# Nanobody design against a carboxypeptidase regulatory-like domain

The target is a carboxypeptidase regulatory-like domain-containing protein from Flavobacteriia bacterium 40-80: MKSSNKYILFVLVFVVAFFTGCKPKKDTVAKIYVYNNTNKVIPECRVVLWGKASPDGKGQENVVIYETAYTNSAGEAVFYFSELYQKGMAGVAILNIEAKKGNYNGSGIIKVEEEITNEATVYIAP

The starting nanobody is: QVQLVESGGGLVQPGRSLRLSCAASGYTLSGEIVAWYRQAPGKQRELVASIFSNDLPYYADSVKGRFTISRDNGKNTVYLQMNSLKPEDTAVYYCNVVLDDYWGQGTQVTVSS

Folding the sequences together gives this model.
Amino acid sequence: MKSSNKYILFVLVFVVAFFTGCKPKKDTVAKIYVYNNTNKVIPECRVVLWGKASPDGKGQENVVIYETAYTNSAGEAVFYFSELYQKGMAGVAILNIEAKKGNYNGSGIIKVEEEITNEATVYIAP
Amino acid sequence: QVQLVESGGGLVQPGRSLRLSCAASGYTLSGEIVAWYRQAPGKQRELVASIFSNDLPYYADSVKGRFTISRDNGKNTVYLQMNSLKPEDTAVYYCNVVLDDYWGQGTQVTVSS
């Protein structure tokens, strides 16, 4: 009949176990928006991200990153970088953006930080 | 009309070298991102190497230190120098202009005793 202390201890242990659980890492994502010079979204545009990891990578190898995608119907190209960060990226990378559709092209840069969605816009023109 | 023509493939023994060429006509390769892909029978096509607009190279881990990509703008040609060839390098090799998504017909490389 004296069960309240047992239930309180059980509840406390249960709550502590929940709070000490590991959470999954968030994806590292780059999202590139492509527009023309009249601010129209450009679907089916080829987008390339490339570059080295942080230039101040002390004791770490520079990583040459190379990813390609097409923009979707909303003019967005989406890149997932989880595996690339395992190859020695220092948590921040500055990548070159090159975009082309037909005779329209443009370039830019994106700063990619771990575990967030990083965004950049590129305008393409003749 | 754009054409990419790969050449320089052949049959070689392990440990030997080959140089592949990708010559373009109707298209200027200078400043373009150009890639070499390969496809072995029954396998998916895989990226081997790329040369970027500033001539920086990228290499797949399986070929780093053995393969070198380069560009000769005067000849409108991109090269893949393949040293220390292994049987695992046996494939059809394709040239690709990445941003315009142009492809060549491929050249066969066979590495065997």

The site is a surface of β-strands, where target V48, W50, V64 and Y66 offer nonpolar contact, alongside target Y70 and the charged R46, E98 and K100. The nanobody's CDR2 initially covers target W50 and Y66, while CDR3 reaches target R46, Y70 and K100.

All structures and binding outcomes here are computed predictions, and none has been measured. Numbering is sequential along each chain, not Kabat or IMGT, and residues are the binder's unless marked as the target's. Each candidate is built on the baseline, the best design so far.

## 1. F52T + V98F + D101M

This candidate is far less likely to bind, by the model, and has no reliable pose. It shrinks the CDR2 side chain against target W50 and Y66, adds bulk beside target R46, and removes the carboxylate that hydrogen-bonds to target Y70. Any of these could be responsible.

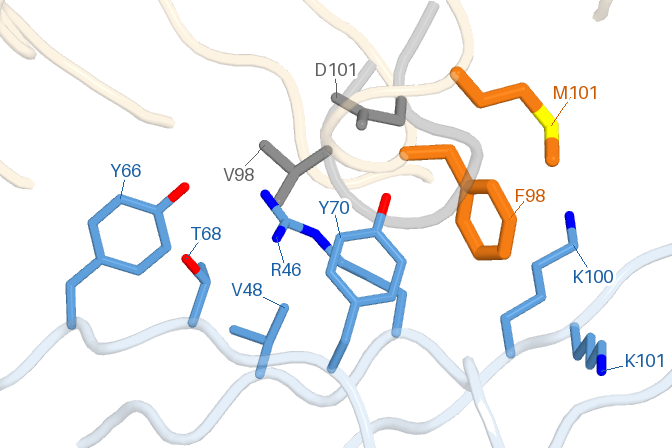
V98F and D101M overlaid on the baseline pose near target R46 and Y70, with old side chains gray, new ones orange and target residues blue. Here and below, any dashes link polar atoms that lie close in one sampled model; the text goes by what most predictions agree on, which may be fewer bonds.

## 2. F52M + Y58L + V98E

The combination ranks far higher and becomes the baseline. E98 keeps valine's backbone hydrogen bond to target R46, adds a salt bridge to it, hydrogen-bonds to target Y66, and lies against target V48 and T68. M52 still covers target W50 and Y66, while L58 trades target Y66 for W50 and K52, retaining V64. Salt bridges also form from E32 to target K100 and from D101 to target R46. Better charge pairing plausibly helps, but the mutations share the credit.

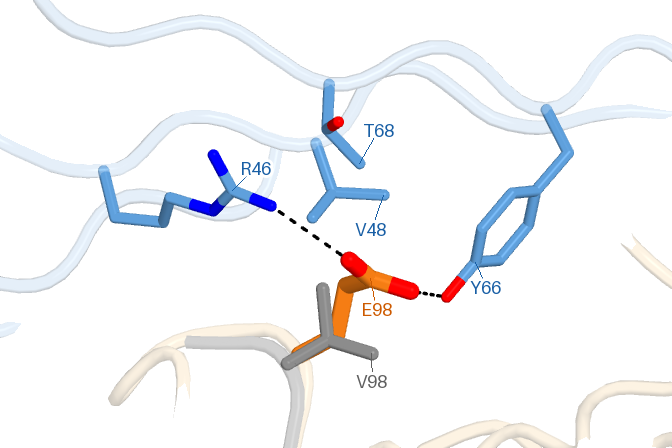
V98E beside target R46, V48, Y66 and T68.

## 3. E98D + D101N

These mutations are predicted to weaken binding. The shorter D98 still pairs with target R46 but no longer reaches target V48. Neutral N101 loses the salt bridge to target R46 and the hydrogen bond to target Y70, so either reach or charge may matter.

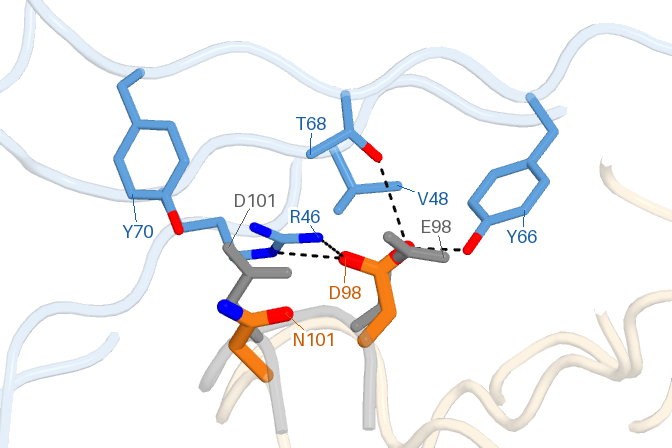
E98D and D101N near target R46, Y66 and Y70.

## 4. E32Q + L58W + L99D

The candidate ranks far lower, and its pose shifts. L99 lay across target R46, V48, E98, A99 and K100, whereas D99 only grazes K100. An acid probably suits this partly nonpolar patch poorly. Q32 also gives up the salt bridge to target K100, and W58 leaves target W50.

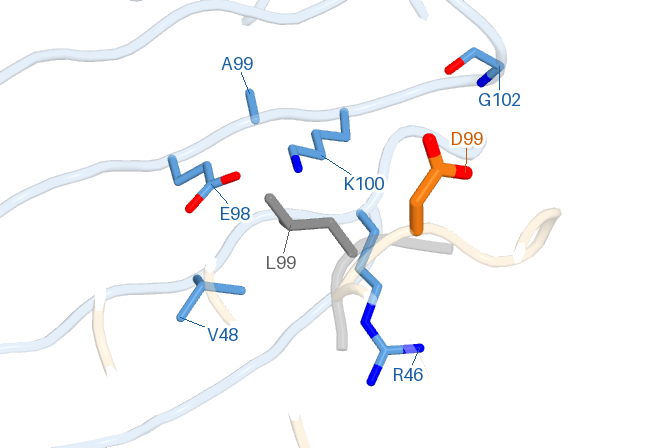
L99D near target V48, E98 and K100.

## 5. Y59K + L99I

This pair is predicted to be very damaging, leaving no dependable pose. Y59 only brushes target V64, while L99 is central. Isoleucine's branch near the backbone may fit poorly, although the new lysine could also be responsible.

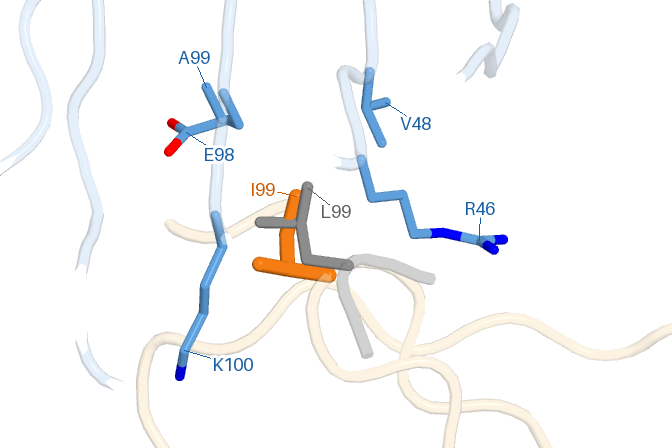
L99I among target R46, V48, E98 and K100.

## 6. M52H + D100H

Binding becomes much less likely, by the model, with no convincing placement. Histidine is more polar than the methionine against target W50 and Y66, and it cannot replace D100's negative charge opposite target K100.

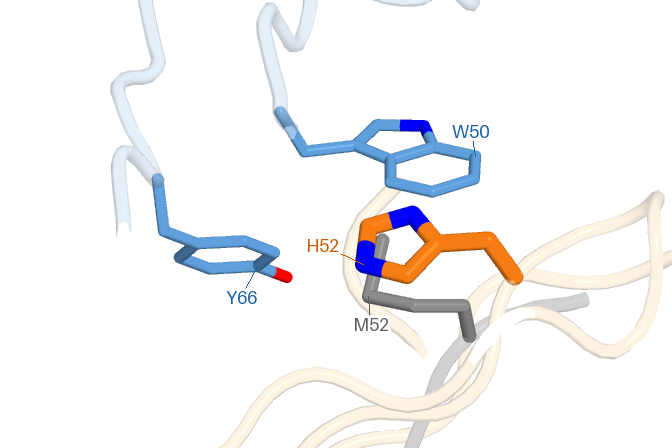
M52H beside target W50 and Y66.

## 7. Y27W + S53K

The candidate is predicted to bind more tightly and becomes the baseline. S53 hardly reached target E98, but the longer, positive K53 lies against it and forms a salt bridge. In CDR1, W27 only skims target K100, as tyrosine did. The lysine is therefore the likelier contributor, though it is not tested alone.

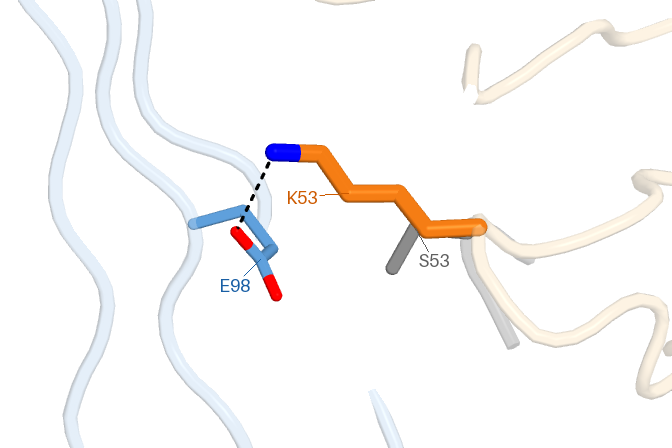
S53K beside target E98.

## 8. Y59W + E98M + L99I

This set ranks far lower and yields no trustworthy pose. Methionine cannot reproduce E98's salt bridge to target R46, and L99 is reshaped again. The added bulk at peripheral position 59 further complicates attribution.

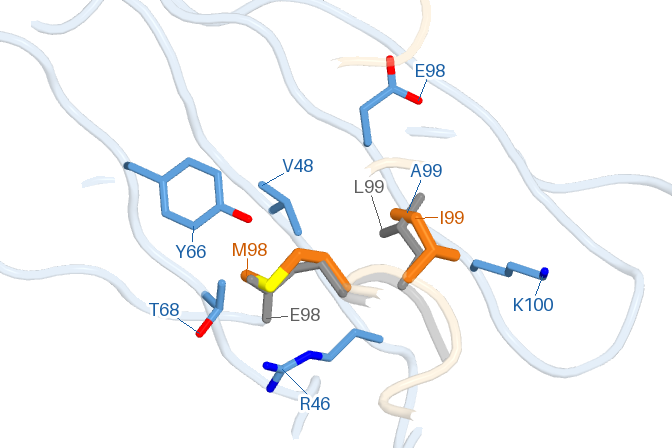
E98M and L99I overlaid on the baseline pose near target R46, Y66 and K100.

## 9. I33T + Y59K + L99T

Predicted binding is much weaker, and the pose is unresolved. I33 in CDR1 and L99 both rest against target E98, and threonine offers less nonpolar surface at each. Y59K may also contribute.

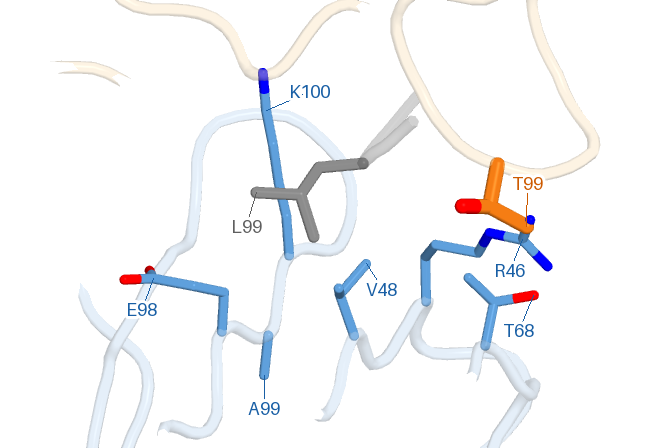
L99T overlaid on the baseline pose near target V48, E98 and K100.

## 10. L58Y + L99Y + D100T

These mutations are predicted to be highly damaging, with no credible pose. Position 58 regains its starting tyrosine. In CDR3, a ring may crowd the leucine's site by target V48, and T100 lacks the charge to pair with target K100.

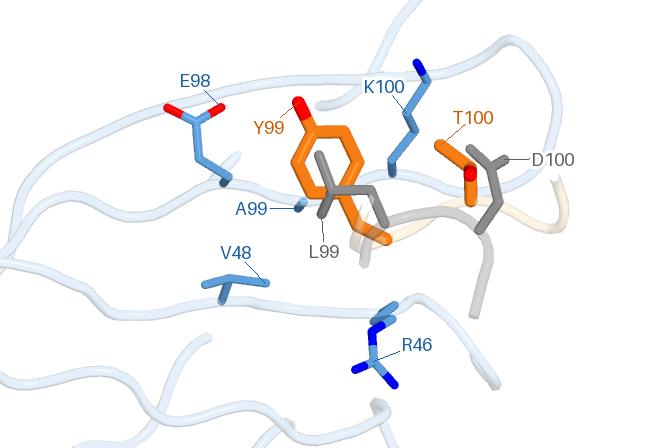
L99Y and D100T near target V48 and K100.

## 11. M52F + E98P

The pair ranks far lower. F52 covers target W50 and Y66, as methionine did. P98 keeps the backbone hydrogen bond to target R46 and contact with target V48, but loses the salt bridge and target Y66 and T68. Proline may also constrain CDR3 unfavorably.

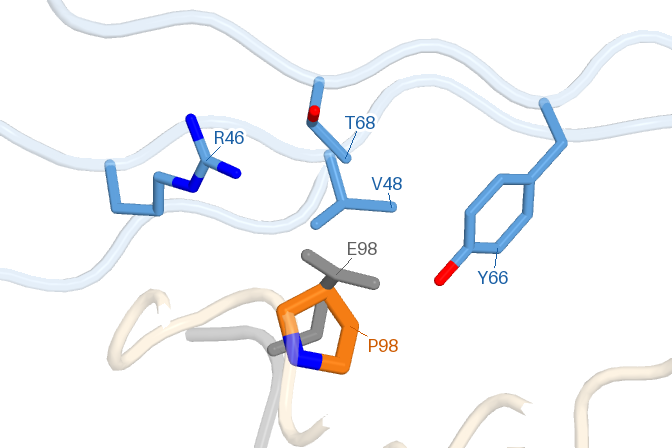
E98P beside target R46, V48, Y66 and T68.

## 12. P57T + L58Y + E98V

This combination is predicted to be tolerated, ranking about level, so the baseline stays. V98 retains only the backbone hydrogen bond to target R46, Y58 leaves target W50, and T57 just grazes target V64. New contacts from I33, N54 and L56 to target V48, W50 and G51, respectively, may compensate. The salt bridge from position 98 appears dispensable in this setting.

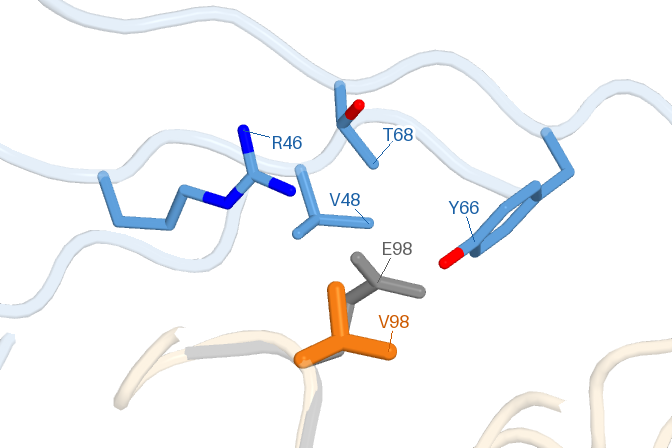
E98V beside target R46, V48, Y66 and T68.

## 13. M52L + E98Y

By the model, this candidate is far less likely to bind, and its placement is uncertain. Tyrosine may be too bulky between target R46 and Y66, while branched leucine may fit target W50 and Y66 less well than methionine.

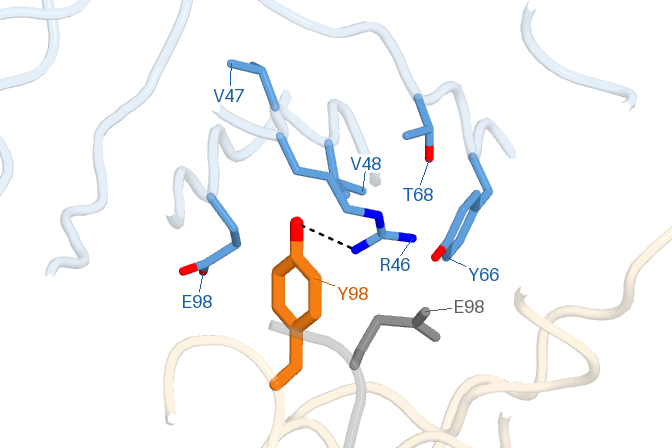
E98Y near target R46, V48 and Y66.

## 14. E32D + D101P

Predicted binding weakens sharply. E32 had only marginal contact with target K100, and D32 has no steady partner. P101 still touches target R46 and Y70 but loses the salt bridge and hydrogen bond. Together with candidate 3, this suggests that the carboxylate at 101 matters.

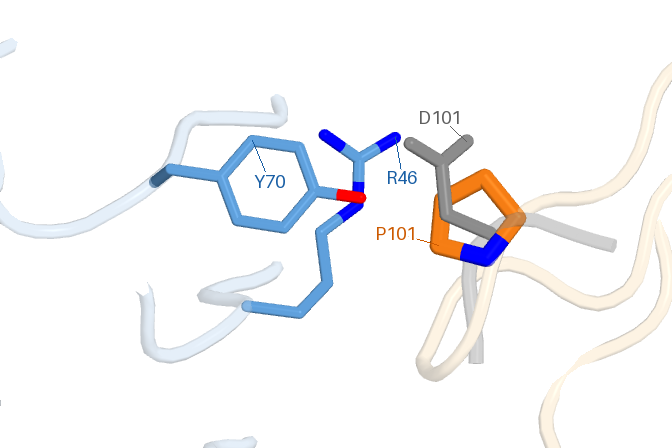
D101P beside target R46 and Y70.

## 15. M52F + K53M + L99F

The candidate falls far below the baseline, without a settled pose. Position 52 reverts to its starting ring, M53 cannot form lysine's salt bridge to target E98, and F99 may overfill the leucine's site.

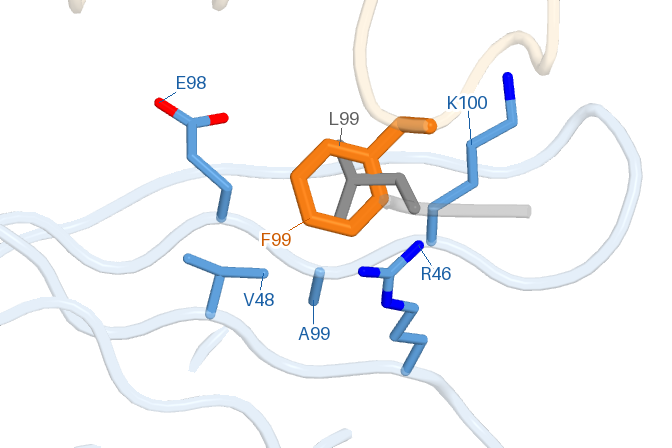
L99F among target V48, E98, A99 and K100.

## 16. I33P + E98Y + D100L

These changes are predicted to be severely damaging, and no reliable pose emerges. They remove the acids facing target R46 and K100, while proline may distort CDR1 beside target E98.

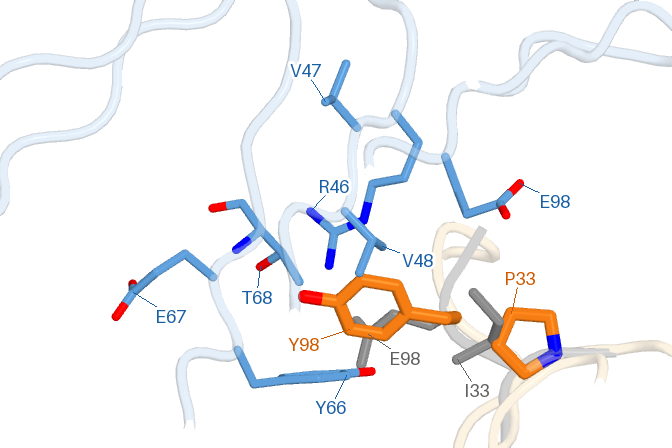
E98Y and I33P overlaid on the baseline pose near target R46, Y66 and E98.

## 17. I33L + D100N

The pair ranks far lower and cannot be placed with confidence. Both mutations preserve size, but leucine changes the shape presented to target E98, and asparagine removes the charge facing target K100.

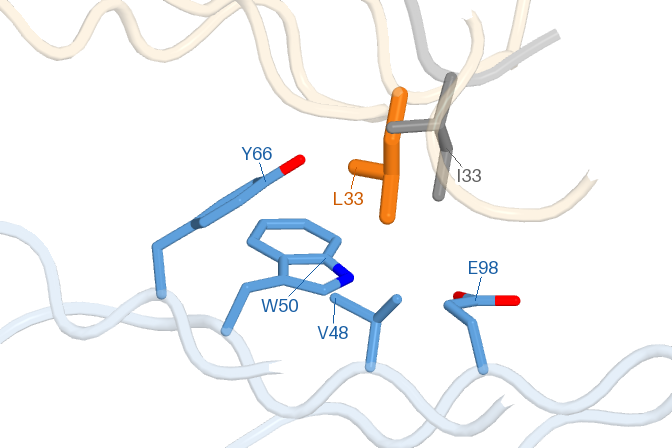
I33L near target V48, Y66 and E98.

## 18. I33G + Y59F

This candidate is predicted to bind far more weakly, with its pose in doubt. Y59F only removes a hydroxyl at the interface's edge. Glycine deletes the whole side chain resting on target E98, making it the likelier cause.

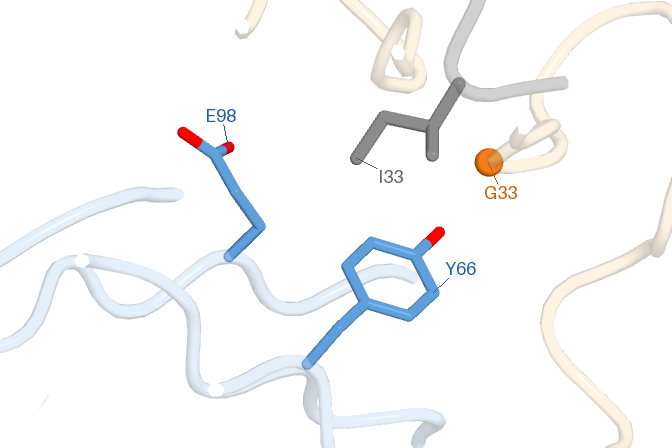
I33G near target Y66 and E98.

## The best design and what the predictions favor

Candidate 7 is the best overall, carrying Y27W + F52M + S53K + Y58L + V98E: QVQLVESGGGLVQPGRSLRLSCAASGWTLSGEIVAWYRQAPGKQRELVASIMKNDLPLYADSVKGRFTISRDNGKNTVYLQMNSLKPEDTAVYYCNVELDDYWGQGTQVTVSS

It ranks far above the start, and its modelled interface is confident.

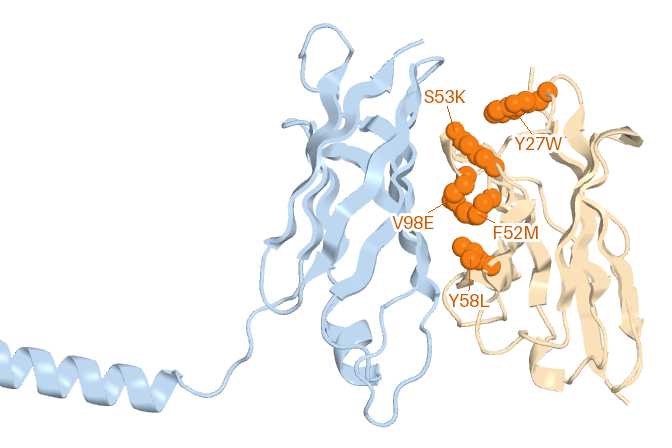
The final complex, with the target pale blue, the binder pale orange and side chains that differ from the start as orange spheres.

The predictions favor nonpolar contact bordered by complementary charges. M52, L56 and L58 cover target W50, with M52, L58, S50 and framework L47 meeting target Y66. Tyrosine at 58 can be tolerated. I33 rests on target E98, and L99 spans target V48, E98, A99 and K100. Every candidate replacing I33 or L99 ranks far lower, even with an isomer, although other mutations always accompany the change.

The favored charges are lysine at 53 for target E98, aspartate at 100 for target K100, and aspartate at 101 for target R46 and Y70. At binder position 98, the backbone hydrogen bond to target R46 recurs. Glutamate adds side-chain contacts there, but valine ranks comparably in one combination.

The results argue against aromatics or proline at 98, neutralizing D100 or D101, and reshaping I33 or L99. Since no mutation is tested alone, these preferences remain inferences from combinations.